Scientist: Let's start with the two proteins. The target is the YdhG-like domain-containing protein from Arcicella, perhaps one domain of a longer chain, and the binder is a nanobody.
Target sequence: MAKFLDIDDFIQSKDTSLRPLLLQLRKVIMLAHPTIRERISWSIPFFYCFDHLCYLNVIKKTNVVEVCFAKGFHLSNEAGLLDAKNRKLIKGISFKNLQDYKEKEEGFLETLQEAILFNETNPEIKFYNMVMKKR
Starting nanobody: QVQLQESGGGLVQAGGSLRLSCAASGTTLSKFTAGWYRQAPGKERELVAGITRRSYALYADSVKSRFTISRDNAKNTVYLQMNSLKPEDTAVYYCAAKHIRRLGVAYWGQGTQVTVSS

Folding the sequences together gives this model.
Amino acid sequence: MAKFLDIDDFIQSKDTSLRPLLLQLRKVIMLAHPTIRERISWSIPFFYCFDHLCYLNVIKKTNVVEVCFAKGFHLSNEAGLLDAKNRKLIKGISFKNLQDYKEKEEGFLETLQEAILFNETNPEIKFYNMVMKKR
Amino acid sequence: QVQLQESGGGLVQAGGSLRLSCAASGTTLSKFTAGWYRQAPGKERELVAGITRRSYALYADSVKSRFTISRDNAKNTVYLQMNSLKPEDTAVYYCAAKHIRRLGVAYWGQGTQVTVSS
């Protein structure tokens, strides 16, 4: 049984202080391309454009929202905002609040557009295949 | 208003080269991601090369190492250098630009024909 019915349900389950940031990120991502679809997958909000694009993660320990790019290691990181942490496929951009989002907005939008461009130019590189190749 | 105009197409022998240009008016291309699409008769349009605002280039496998996309923001122009052309590169080539803040809106040129003879 899914923990959340949809992304609205997910956002409403989080700390009230984070809801404006989560709503802003969802809005910006959904406007990034006309074919973007959103869905709850693995109990988190996933966005899809030609293939898996990114997802929203809430880091409870620090009360931080991370936009995690499914193909983060294929991205240039020209804006310097992507952080791999200890992950091998995913890189994310973290936001503490709306002010932090505003400061990072241009670099985030650039990264988002690059990720869409990558999916469109490399349709053979599928997220599920990358996950299955982690050995 | 916003207009993209492609040029540089034509007829070329296999193995030859062409350079396509996409000049913008009514806007500043430095605010855009850009790409070159192509469409052969009876086929779906495909993105063959894209370029970020900071000039990071991405290519389809079918054109890697043969095509180079670039931008010159001072001339408000995006280029596609096509080397080692093959008959299967024959298509109408379209320039497209997408504003990073208005991502649901894309601007398209009218296209330029590239024909590669064997």
């Amino acid at each position: 049984m899914a923990k959340f019915l949809d992304i609205d349900d997910f956002i409403q389950s989080k700390d009230t202080s984070l809801r404006p940031l989560l709503l802003q990120l969802r809005k910006v991502i959904m406007l990034a391309h006309p074919t973007i679809r959103e869905r709850i997958s693995w109990s988190i909000p996933f966005f899809y454009c030609f293939d898996h694009l990114c997802y929203l993660n809430v880091i409870k320990k620090t009360n931080v929202v991370e936009v995690c790019f499914a193909k983060g290691f294929h991205l240039s990181n020209e804006a310097g905002l992507l952080d791999a942490k200890n992950r091998k496929l995913i890189k994310g951009i973290s936001f503490k609040n709306l002010q932090d989002y505003k400061e990072k907005e241009e670099g985030f939008l650039e990264t988002l557009q690059e990720a869409i461009l990558f999916n469109e130019t490399n349709p053979e590189i599928k997220f599920y295949n990358m996950v299955m190749k982690k050995r | 208003q916003v207009q993209l105009q492609e040029s540089g197409g034509g007829l070329v022998q296999a193995g030859g080269s062409l350079r396509l240009s996409c000049a913008a008016s009514g806007t500043t291309l430095s605010k855009f991601t850009a790409g070159w699409y192509r469409q052969a008769p009876g086929k779906e349009r495909e993105l063959v090369a894209g370029i970020t605002r900071r000039s990071y280039a991405l290519y389809a496998d079918s054109v890697k190492s043969r095509f180079t996309i670039s931008r010159d923001n001072a001339k408000n122009t995006v280029y596609l250098q096509m080397n080692s052309l093959k008959p299967e590169d024959t298509a109408v080539y379209y320039c497209a630009a997408k504003h990073i803040r208005r991502l649901g809106v894309a601007y398209w040129g009218q296209g330029t024909q590239v024909t590669v003879s064997s």
How does this first template sit?

Colleague: Everything here, poses and outcomes alike, is computed; no assay stands behind any of it. Residues are numbered sequentially along each chain, not by an antibody scheme. In the model, the nanobody lies against target helices rich in glutamate, with leucines between the charges. From CDR2, binder Arg53 forms salt bridges with target Glu106 and Glu110, Arg54 forms one with Glu110 and also touches Glu78, Thr52 hydrogen-bonds to Glu78, Tyr56 rests on Ser76, Glu78 and Glu114, and Leu58 covers Leu117 and Phe118. From CDR3, Ile100 and Leu103 meet Leu109 and Leu31, while Arg101 pairs with Glu105. Thr33 in CDR1 touches Gln113. In the framework, Tyr37 hydrogen-bonds to Glu120 and Leu47 lies on Glu120 and Thr121, but Asp61 sits close to Glu124, a like charge.

Scientist: The first mutation is at the end of CDR2: leucine 58 to isoleucine. It keeps the size and greasiness but changes the branching. What happens?

Colleague: The variant is expected to bind about as well as the template, which stays as it is. Leucine 58 covers target Leu117 and Phe118; isoleucine keeps both and adds Thr121, while the backbone of neighboring Tyr59 gains a hydrogen bond to Asn122. The likely reason for the tie is that one aliphatic side chain replaces another on a greasy patch.

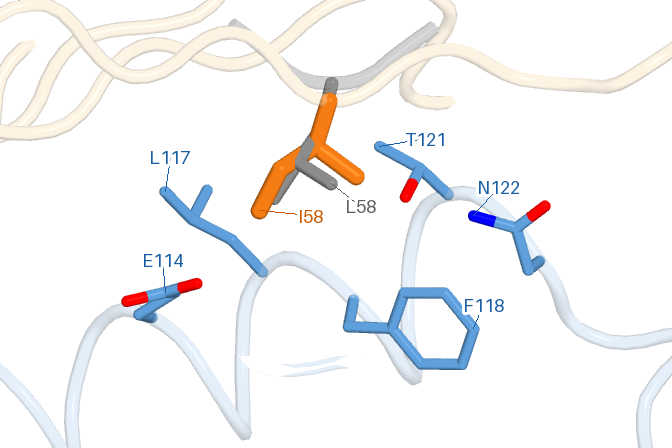
Close-up of leucine 58 to isoleucine, with the old side chain in gray, the new one in orange and target residues Glu114, Leu117, Phe118, Thr121 and Asn122 in blue. Only one of the repeated predictions is pictured each time, with dashes for its possible hydrogen bonds; the text counts only contacts that most of the models share.

Scientist: Next, in the middle of CDR2, arginine 54 to glutamate. That reverses the charge.

Colleague: This one is strongly disfavored by the calculation, so the template is unchanged. Arginine 54 forms a salt bridge with target Glu110 and lies along Glu78. With glutamate there, the model no longer settles on a reliable pose. Presumably a negative side chain is repelled by those two glutamates.

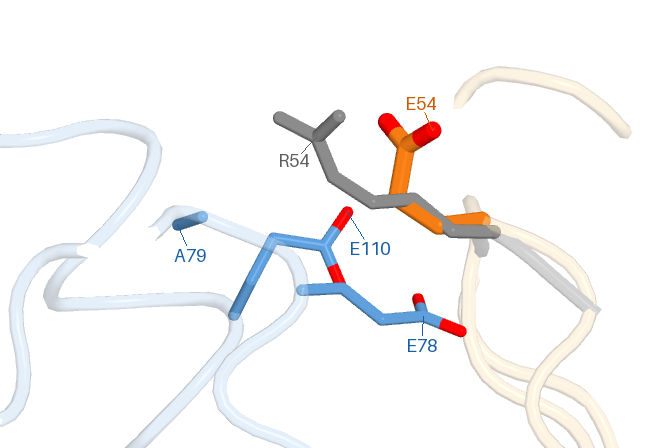
Close-up of arginine 54 to glutamate, with target residues Glu78, Ala79 and Glu110.

Scientist: Now CDR3: isoleucine 100 to arginine, a greasy side chain traded for a long charged one.

Colleague: It is predicted to bind far worse, and the template stands. Isoleucine 100 rests against target Leu109, and the arginine version has no dependable placement. There are glutamates nearby, but an inference that fits is that a charged group is poorly suited to the leucine contact.

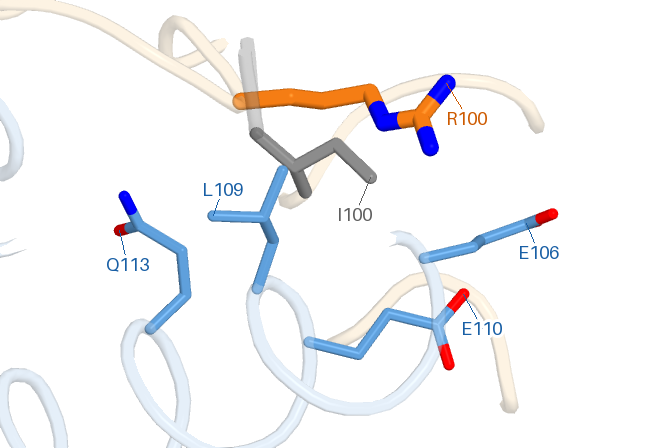
Close-up of isoleucine 100 to arginine, with target residues Glu106, Leu109, Glu110 and Gln113.

Scientist: Back to position 58, with leucine to methionine, which is longer and more flexible.

Colleague: Predicted affinity is essentially level with the template, which we keep. Methionine 58 still covers target Leu117 and Phe118 and reaches Glu114 as well, while binder Thr33 loses its touch on Gln113. As with isoleucine, the greasy character survives, which probably explains why so little changes.

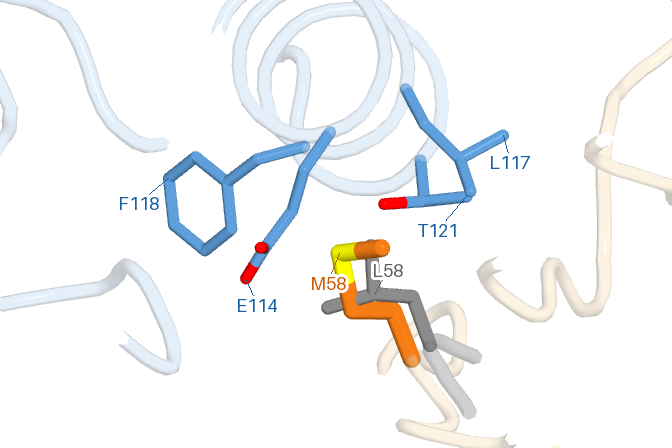
Close-up of leucine 58 to methionine, with target residues Glu114, Leu117, Phe118 and Thr121.

Scientist: Also in CDR2, tyrosine 56 to histidine. The ring gets smaller and more polar.

Colleague: By the score, this variant is superior, and histidine 56 is carried forward in the template. The listed contacts don't say why: tyrosine touches target Ser76, Glu78 and Glu114, and histidine touches the same three. A smaller, more polar ring may simply suit these polar neighbors.

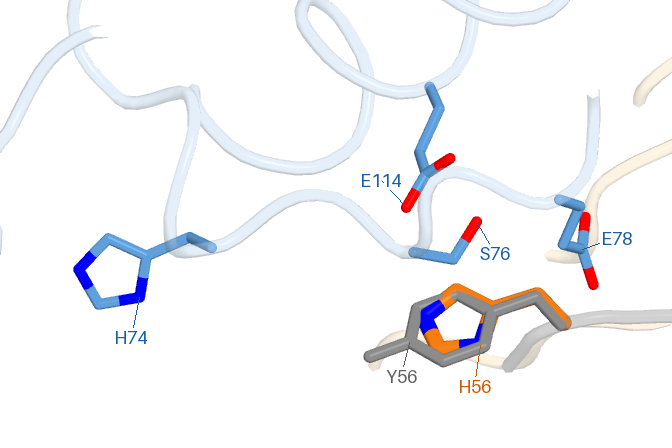
Close-up of tyrosine 56 to histidine, with target residues His74, Ser76, Glu78 and Glu114.

Scientist: On that new template, two mutations together: threonine 33 to valine in CDR1, and arginine 54 to lysine in CDR2.

Colleague: The pair is neither favored nor disfavored to any real degree, so neither mutation is kept. Valine 33 holds on to target Gln113 and adds Leu117, as a greasier side chain might. Lysine 54 stays against Glu78 but loses Glu110, salt bridge included. One change may offset the other, though the pair can't show that.

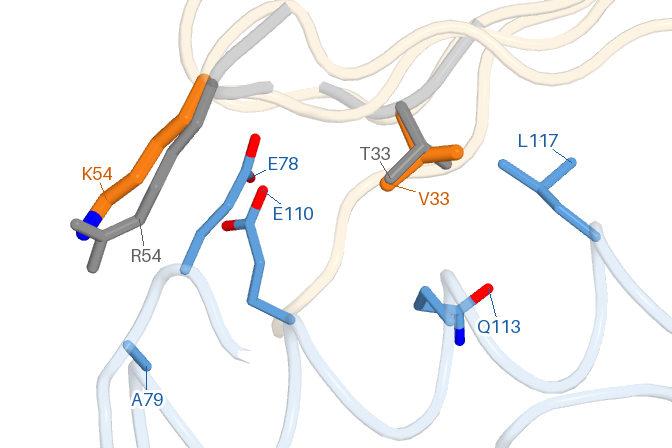
Close-up of arginine 54 to lysine and threonine 33 to valine, with target residues Glu78, Ala79, Glu110, Gln113 and Leu117.

Scientist: Another pair: arginine 53 to lysine in CDR2 and isoleucine 100 to valine in CDR3. Both are conservative swaps.

Colleague: The double variant is predicted to bind better, and both mutations enter the template. Lysine 53 keeps the salt bridges with target Glu106 and Glu110, and valine 100 keeps Leu109 and Glu110. Elsewhere, Leu103 loses Ala32, and Gly104 loses a backbone-to-backbone hydrogen bond with Leu31. So the contacts account for tolerance but not for the gain, and nothing separates the two contributions.

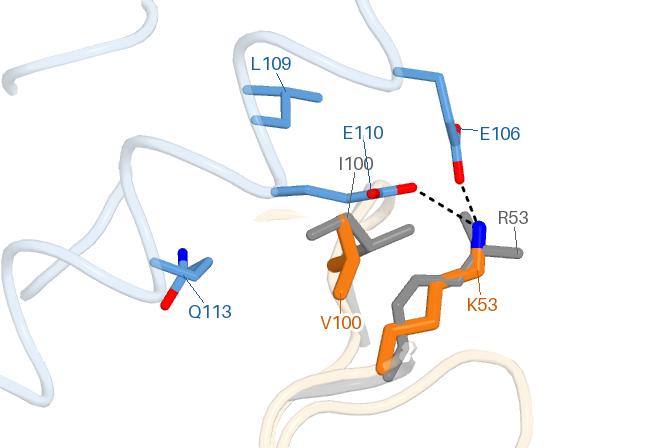
Close-up of arginine 53 to lysine and isoleucine 100 to valine, with target residues Glu106, Leu109, Glu110 and Gln113.

Scientist: Then two in CDR3: lysine 98 to arginine, which keeps the charge, and arginine 101 to leucine, which removes one.

Colleague: The calculation favors this combination, so arginine 98 and leucine 101 join the template. Lysine 98 only grazes target His33 and Gln113, whereas arginine 98 makes real contact with Gln113. Arginine 101 gives up salt bridges with Glu105 and Glu106, and leucine 101 merely lies against Glu106. The firmer contact at 98 may help, but since the two arrive together, neither can be given the credit.

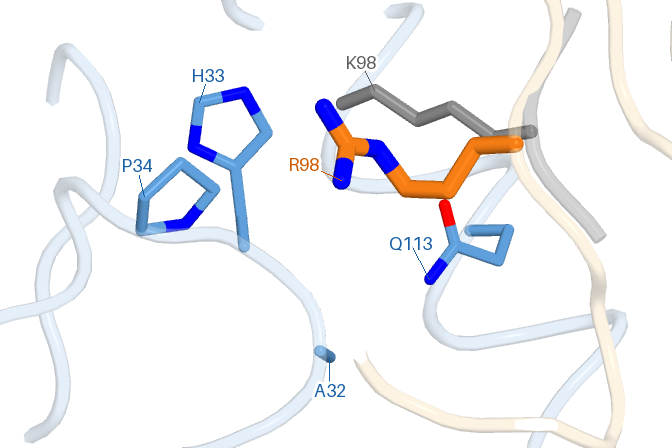
Close-up of lysine 98 to arginine, with target residues Ala32, His33, Pro34 and Gln113.

Scientist: Early in CDR2, isoleucine 51 to methionine comes with threonine 52 to arginine.

Colleague: Expect a much weaker binder; the template is kept. Isoleucine 51 has only a faint contact with target Leu117, while threonine 52 hydrogen-bonds to Glu78 and sits against Glu114. The variant gives no trustworthy pose, so there are no new contacts to read. Putting a long arginine where a small threonine fits is a plausible cause, but the pair leaves that open.

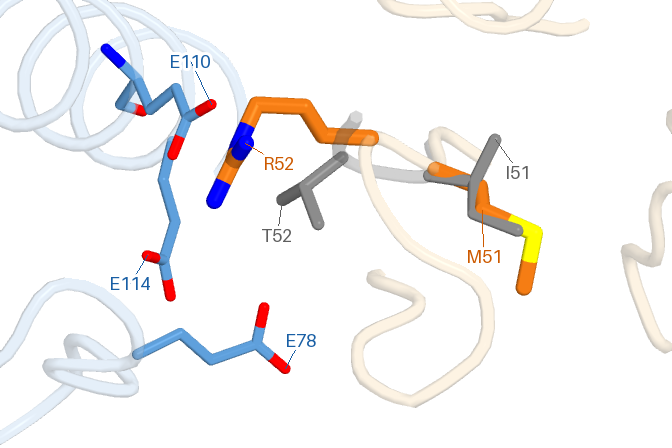
Close-up of threonine 52 to arginine and isoleucine 51 to methionine, with target residues Glu78, Glu110 and Glu114.

Scientist: In CDR3 again, arginine 98 to isoleucine, together with glycine 104 to arginine.

Colleague: Far inferior by the score, so the template stays. Isoleucine 98 hardly reaches target Gln113, perhaps because it is shorter and has no polar group to offer. Arginine 104 finds no lasting partner, where glycine lies lightly by Leu31. New hydrogen bonds appear from Thr33 to Gln113, His56 to Glu114 and Lys64 to Asn122, yet Tyr37 lets go of Glu120 and Thr52 loses its bond to Glu78. Which mutation does the harm is unclear.

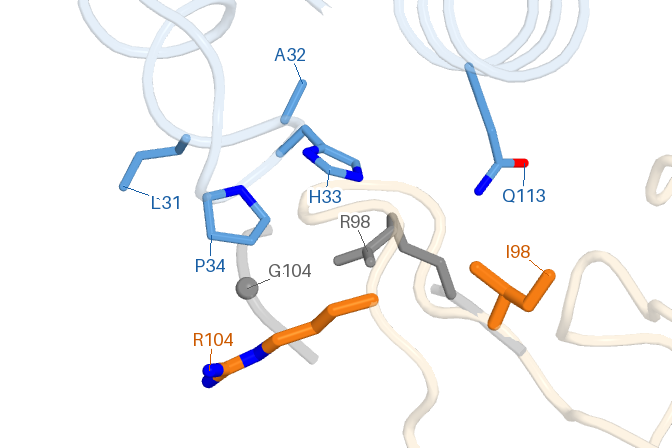
Close-up of arginine 98 to isoleucine and glycine 104 to arginine, with target residues Leu31, Ala32, His33, Pro34 and Gln113.

Scientist: What about histidine 56 to asparagine, still polar but without the ring?

Colleague: No meaningful difference in predicted affinity, and histidine remains. In the current template histidine 56 touches only target Ser76; asparagine swaps that for a hydrogen bond to Glu114, and the side chain of Arg54 gains one to the backbone of Glu78. Both residues are polar, which probably suits this spot either way.

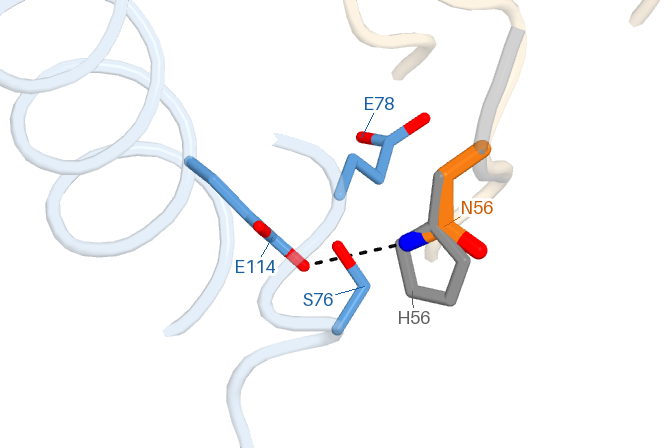
Close-up of histidine 56 to asparagine, with target residues Ser76, Glu78 and Glu114.

Scientist: Two familiar mutations now appear side by side: threonine 33 to valine and leucine 58 to isoleucine.

Colleague: The pair roughly matches the template in the predictions, so neither is adopted. Valine 33 adds target Leu117 to Gln113, and isoleucine 58 adds Thr121 to Leu117 and Phe118. Arg98 shifts to touch His33 and hydrogen-bond to Gln113. The extra contacts bring no predicted gain, a reminder that counting contacts is not the same as ranking designs.

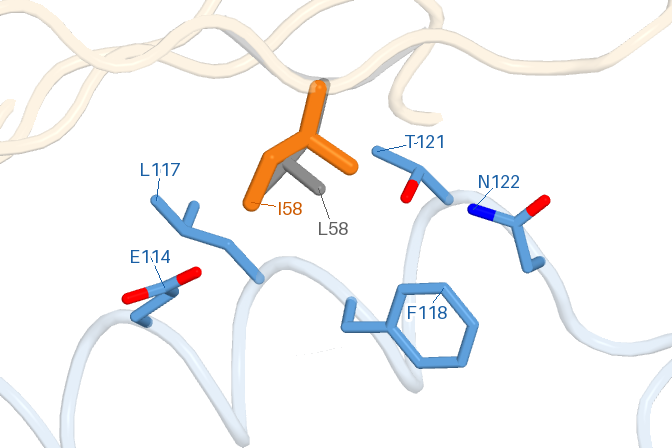
Close-up of leucine 58 to isoleucine, with target residues Glu114, Leu117, Phe118, Thr121 and Asn122.

Scientist: In CDR2, isoleucine 51 to leucine goes with arginine 54 to tyrosine. The second exchanges a charge for an aromatic ring.

Colleague: The result is expected to be a weaker binder, and the template holds. Tyrosine 54 still touches target Glu78 and Glu110 but loses Ala79 and cannot form the salt bridge with Glu110. Leucine 51 stays at the edge, as isoleucine does. Lys53 also drops its salt bridge with Glu110, keeping only a backbone hydrogen bond there, and Thr52 moves its hydrogen bond from Glu78 to Glu110. Lost positive charge against glutamate is the likeliest reason, though the mutations are not separated.

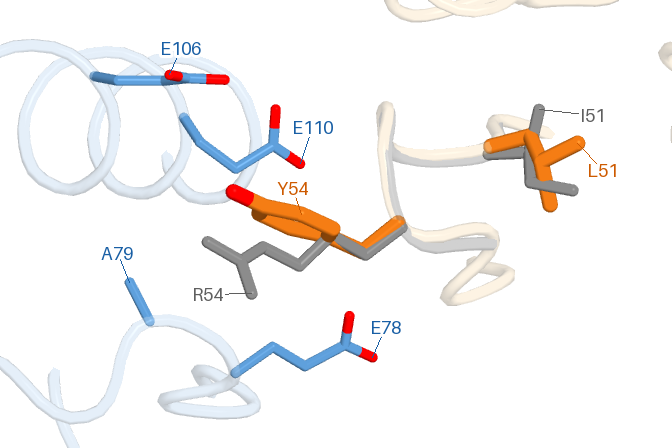
Close-up of arginine 54 to tyrosine and isoleucine 51 to leucine, with target residues Glu78, Ala79, Glu106 and Glu110.

Scientist: At the start of CDR2, glycine 50 to tyrosine, combined with leucine 101 to isoleucine in CDR3.

Colleague: Predicted affinity is much lower, so both are dropped. Tyrosine 50 gains firm contact with target Leu117 and Thr121, which glycine only brushes, and isoleucine 101 stays on Glu106. But Leu58 loses Leu117, Thr52 loses Glu114 and Arg54 loses Ala79. The bulky ring may crowd its neighbors, though this pair can't prove it.

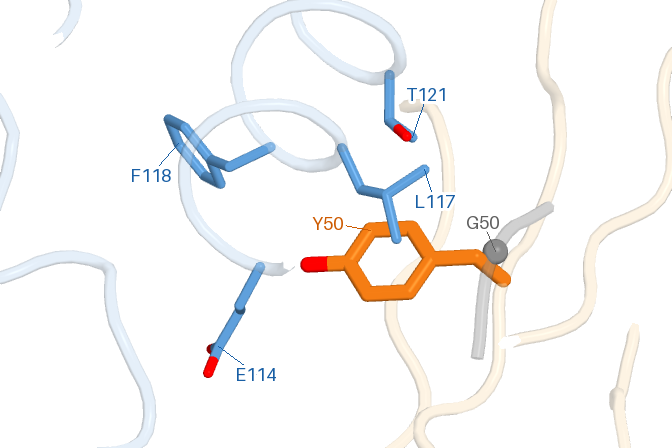
Close-up of glycine 50 to tyrosine, with target residues Glu114, Leu117, Phe118 and Thr121.

Scientist: Next, neighbors in CDR2: arginine 54 to lysine and serine 55 to glycine.

Colleague: The calculation puts it level with the template, which doesn't change. Lysine 54 keeps the salt bridge with target Glu110 and the contact with Glu78, losing only Ala79. Serine 55 is barely in reach of Glu78, so glycine has little to lose. Keeping the positive charge at 54 probably matters most here.

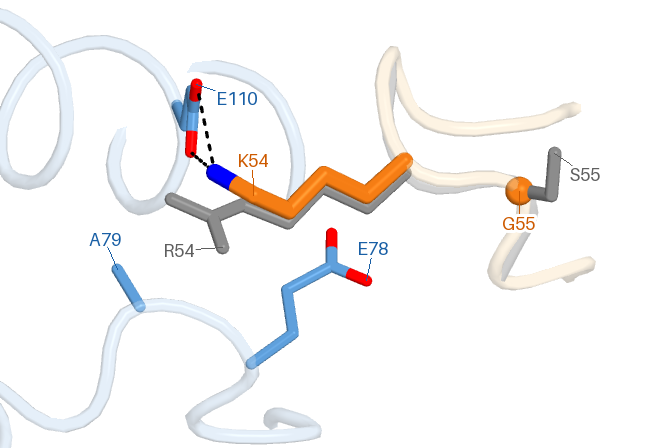
Close-up of arginine 54 to lysine and serine 55 to glycine, with target residues Glu78, Ala79 and Glu110.

Scientist: And serine 55 to arginine with valine 100 to phenylalanine? Both side chains grow considerably.

Colleague: It is predicted to bind far worse, and the template is retained. Phenylalanine 100 stays on target Leu109 but trades Glu110 for Glu106, and arginine 55 settles on nothing. Thr33 moves from Gln113 to Leu117, and Thr52 loses its hydrogen bond to Glu78, while His56 gains one to Glu114. Added bulk may disturb the fit, but the two changes can't be told apart.

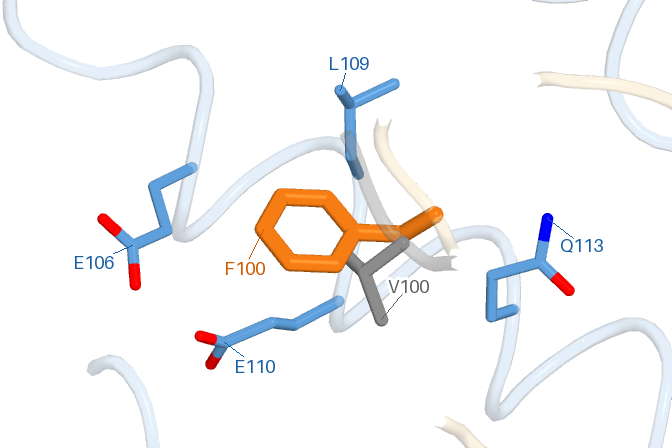
Close-up of valine 100 to phenylalanine, with target residues Glu106, Leu109, Glu110 and Gln113.

Scientist: Finally, glycine 50 to aspartate with arginine 98 to alanine.

Colleague: Strongly disfavored, with no believable pose, so the template keeps glycine 50 and arginine 98. Glycine 50 lies lightly by target Leu117 and Thr121, and arginine 98 contacts Gln113. Aspartate adds negative charge facing a glutamate-rich surface, and alanine is too short to replace arginine's reach; either could contribute.

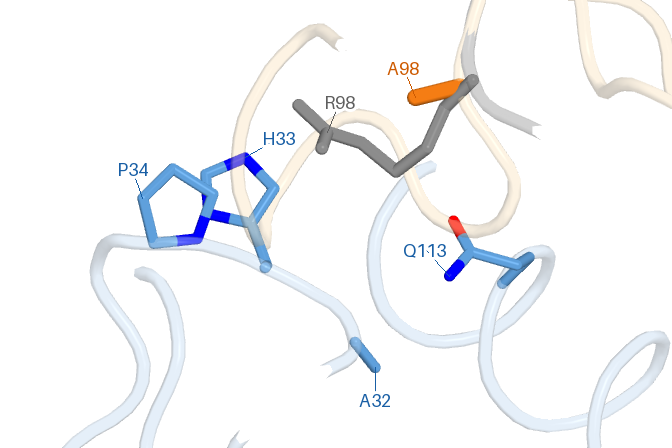
Close-up of arginine 98 to alanine, with the variant laid onto the earlier design's pose and target residues Ala32, His33, Pro34 and Gln113.

Scientist: So which design comes out on top?

Colleague: The template with histidine 56, lysine 53, valine 100, arginine 98 and leucine 101. It is predicted to bind far better than the starting nanobody, and its modelled interface is confident.
Final nanobody: QVQLQESGGGLVQAGGSLRLSCAASGTTLSKFTAGWYRQAPGKERELVAGITKRSHALYADSVKSRFTISRDNAKNTVYLQMNSLKPEDTAVYYCAARHVLRLGVAYWGQGTQVTVSS

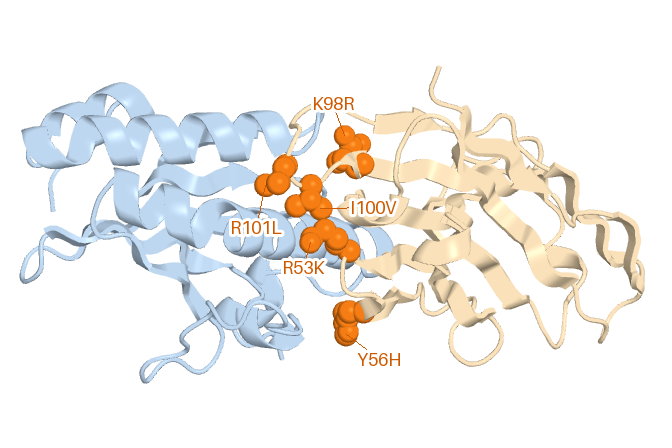
The whole final complex, with the target in pale blue, the binder in pale orange and the side chains that differ from the start as orange spheres.

Scientist: What does this target want from a binder, then?

Colleague: The predictions favor positive charge in the middle of CDR2, facing target Glu106 and Glu110. Lysine serves at 53. At 54, arginine or lysine will do, glutamate is strongly disfavored, and tyrosine looks poor, though it was tried only alongside another change. Position 58 wants a medium-sized aliphatic side chain over Leu117 and Phe118; leucine, isoleucine and methionine are nearly interchangeable. Position 100 favors a compact aliphatic one against Leu109: arginine fails there, and phenylalanine is doubtful. Position 56 accepts small polar residues, histidine or asparagine.

Other lessons are softer, because the mutations came in pairs. Arginine at 98, touching Gln113, and leucine at 101 belong to the best design, and both replacements tried at 98 sit in variants that fall far behind. Threonine or valine seems fine at 33. Glycine at 50 and 104, and threonine at 52, look safest left alone. In short, the predictions favor matching the glutamates with lysine or arginine, covering the leucines with modest greasy side chains, and avoiding added negative charge or bulk where the fit is already close.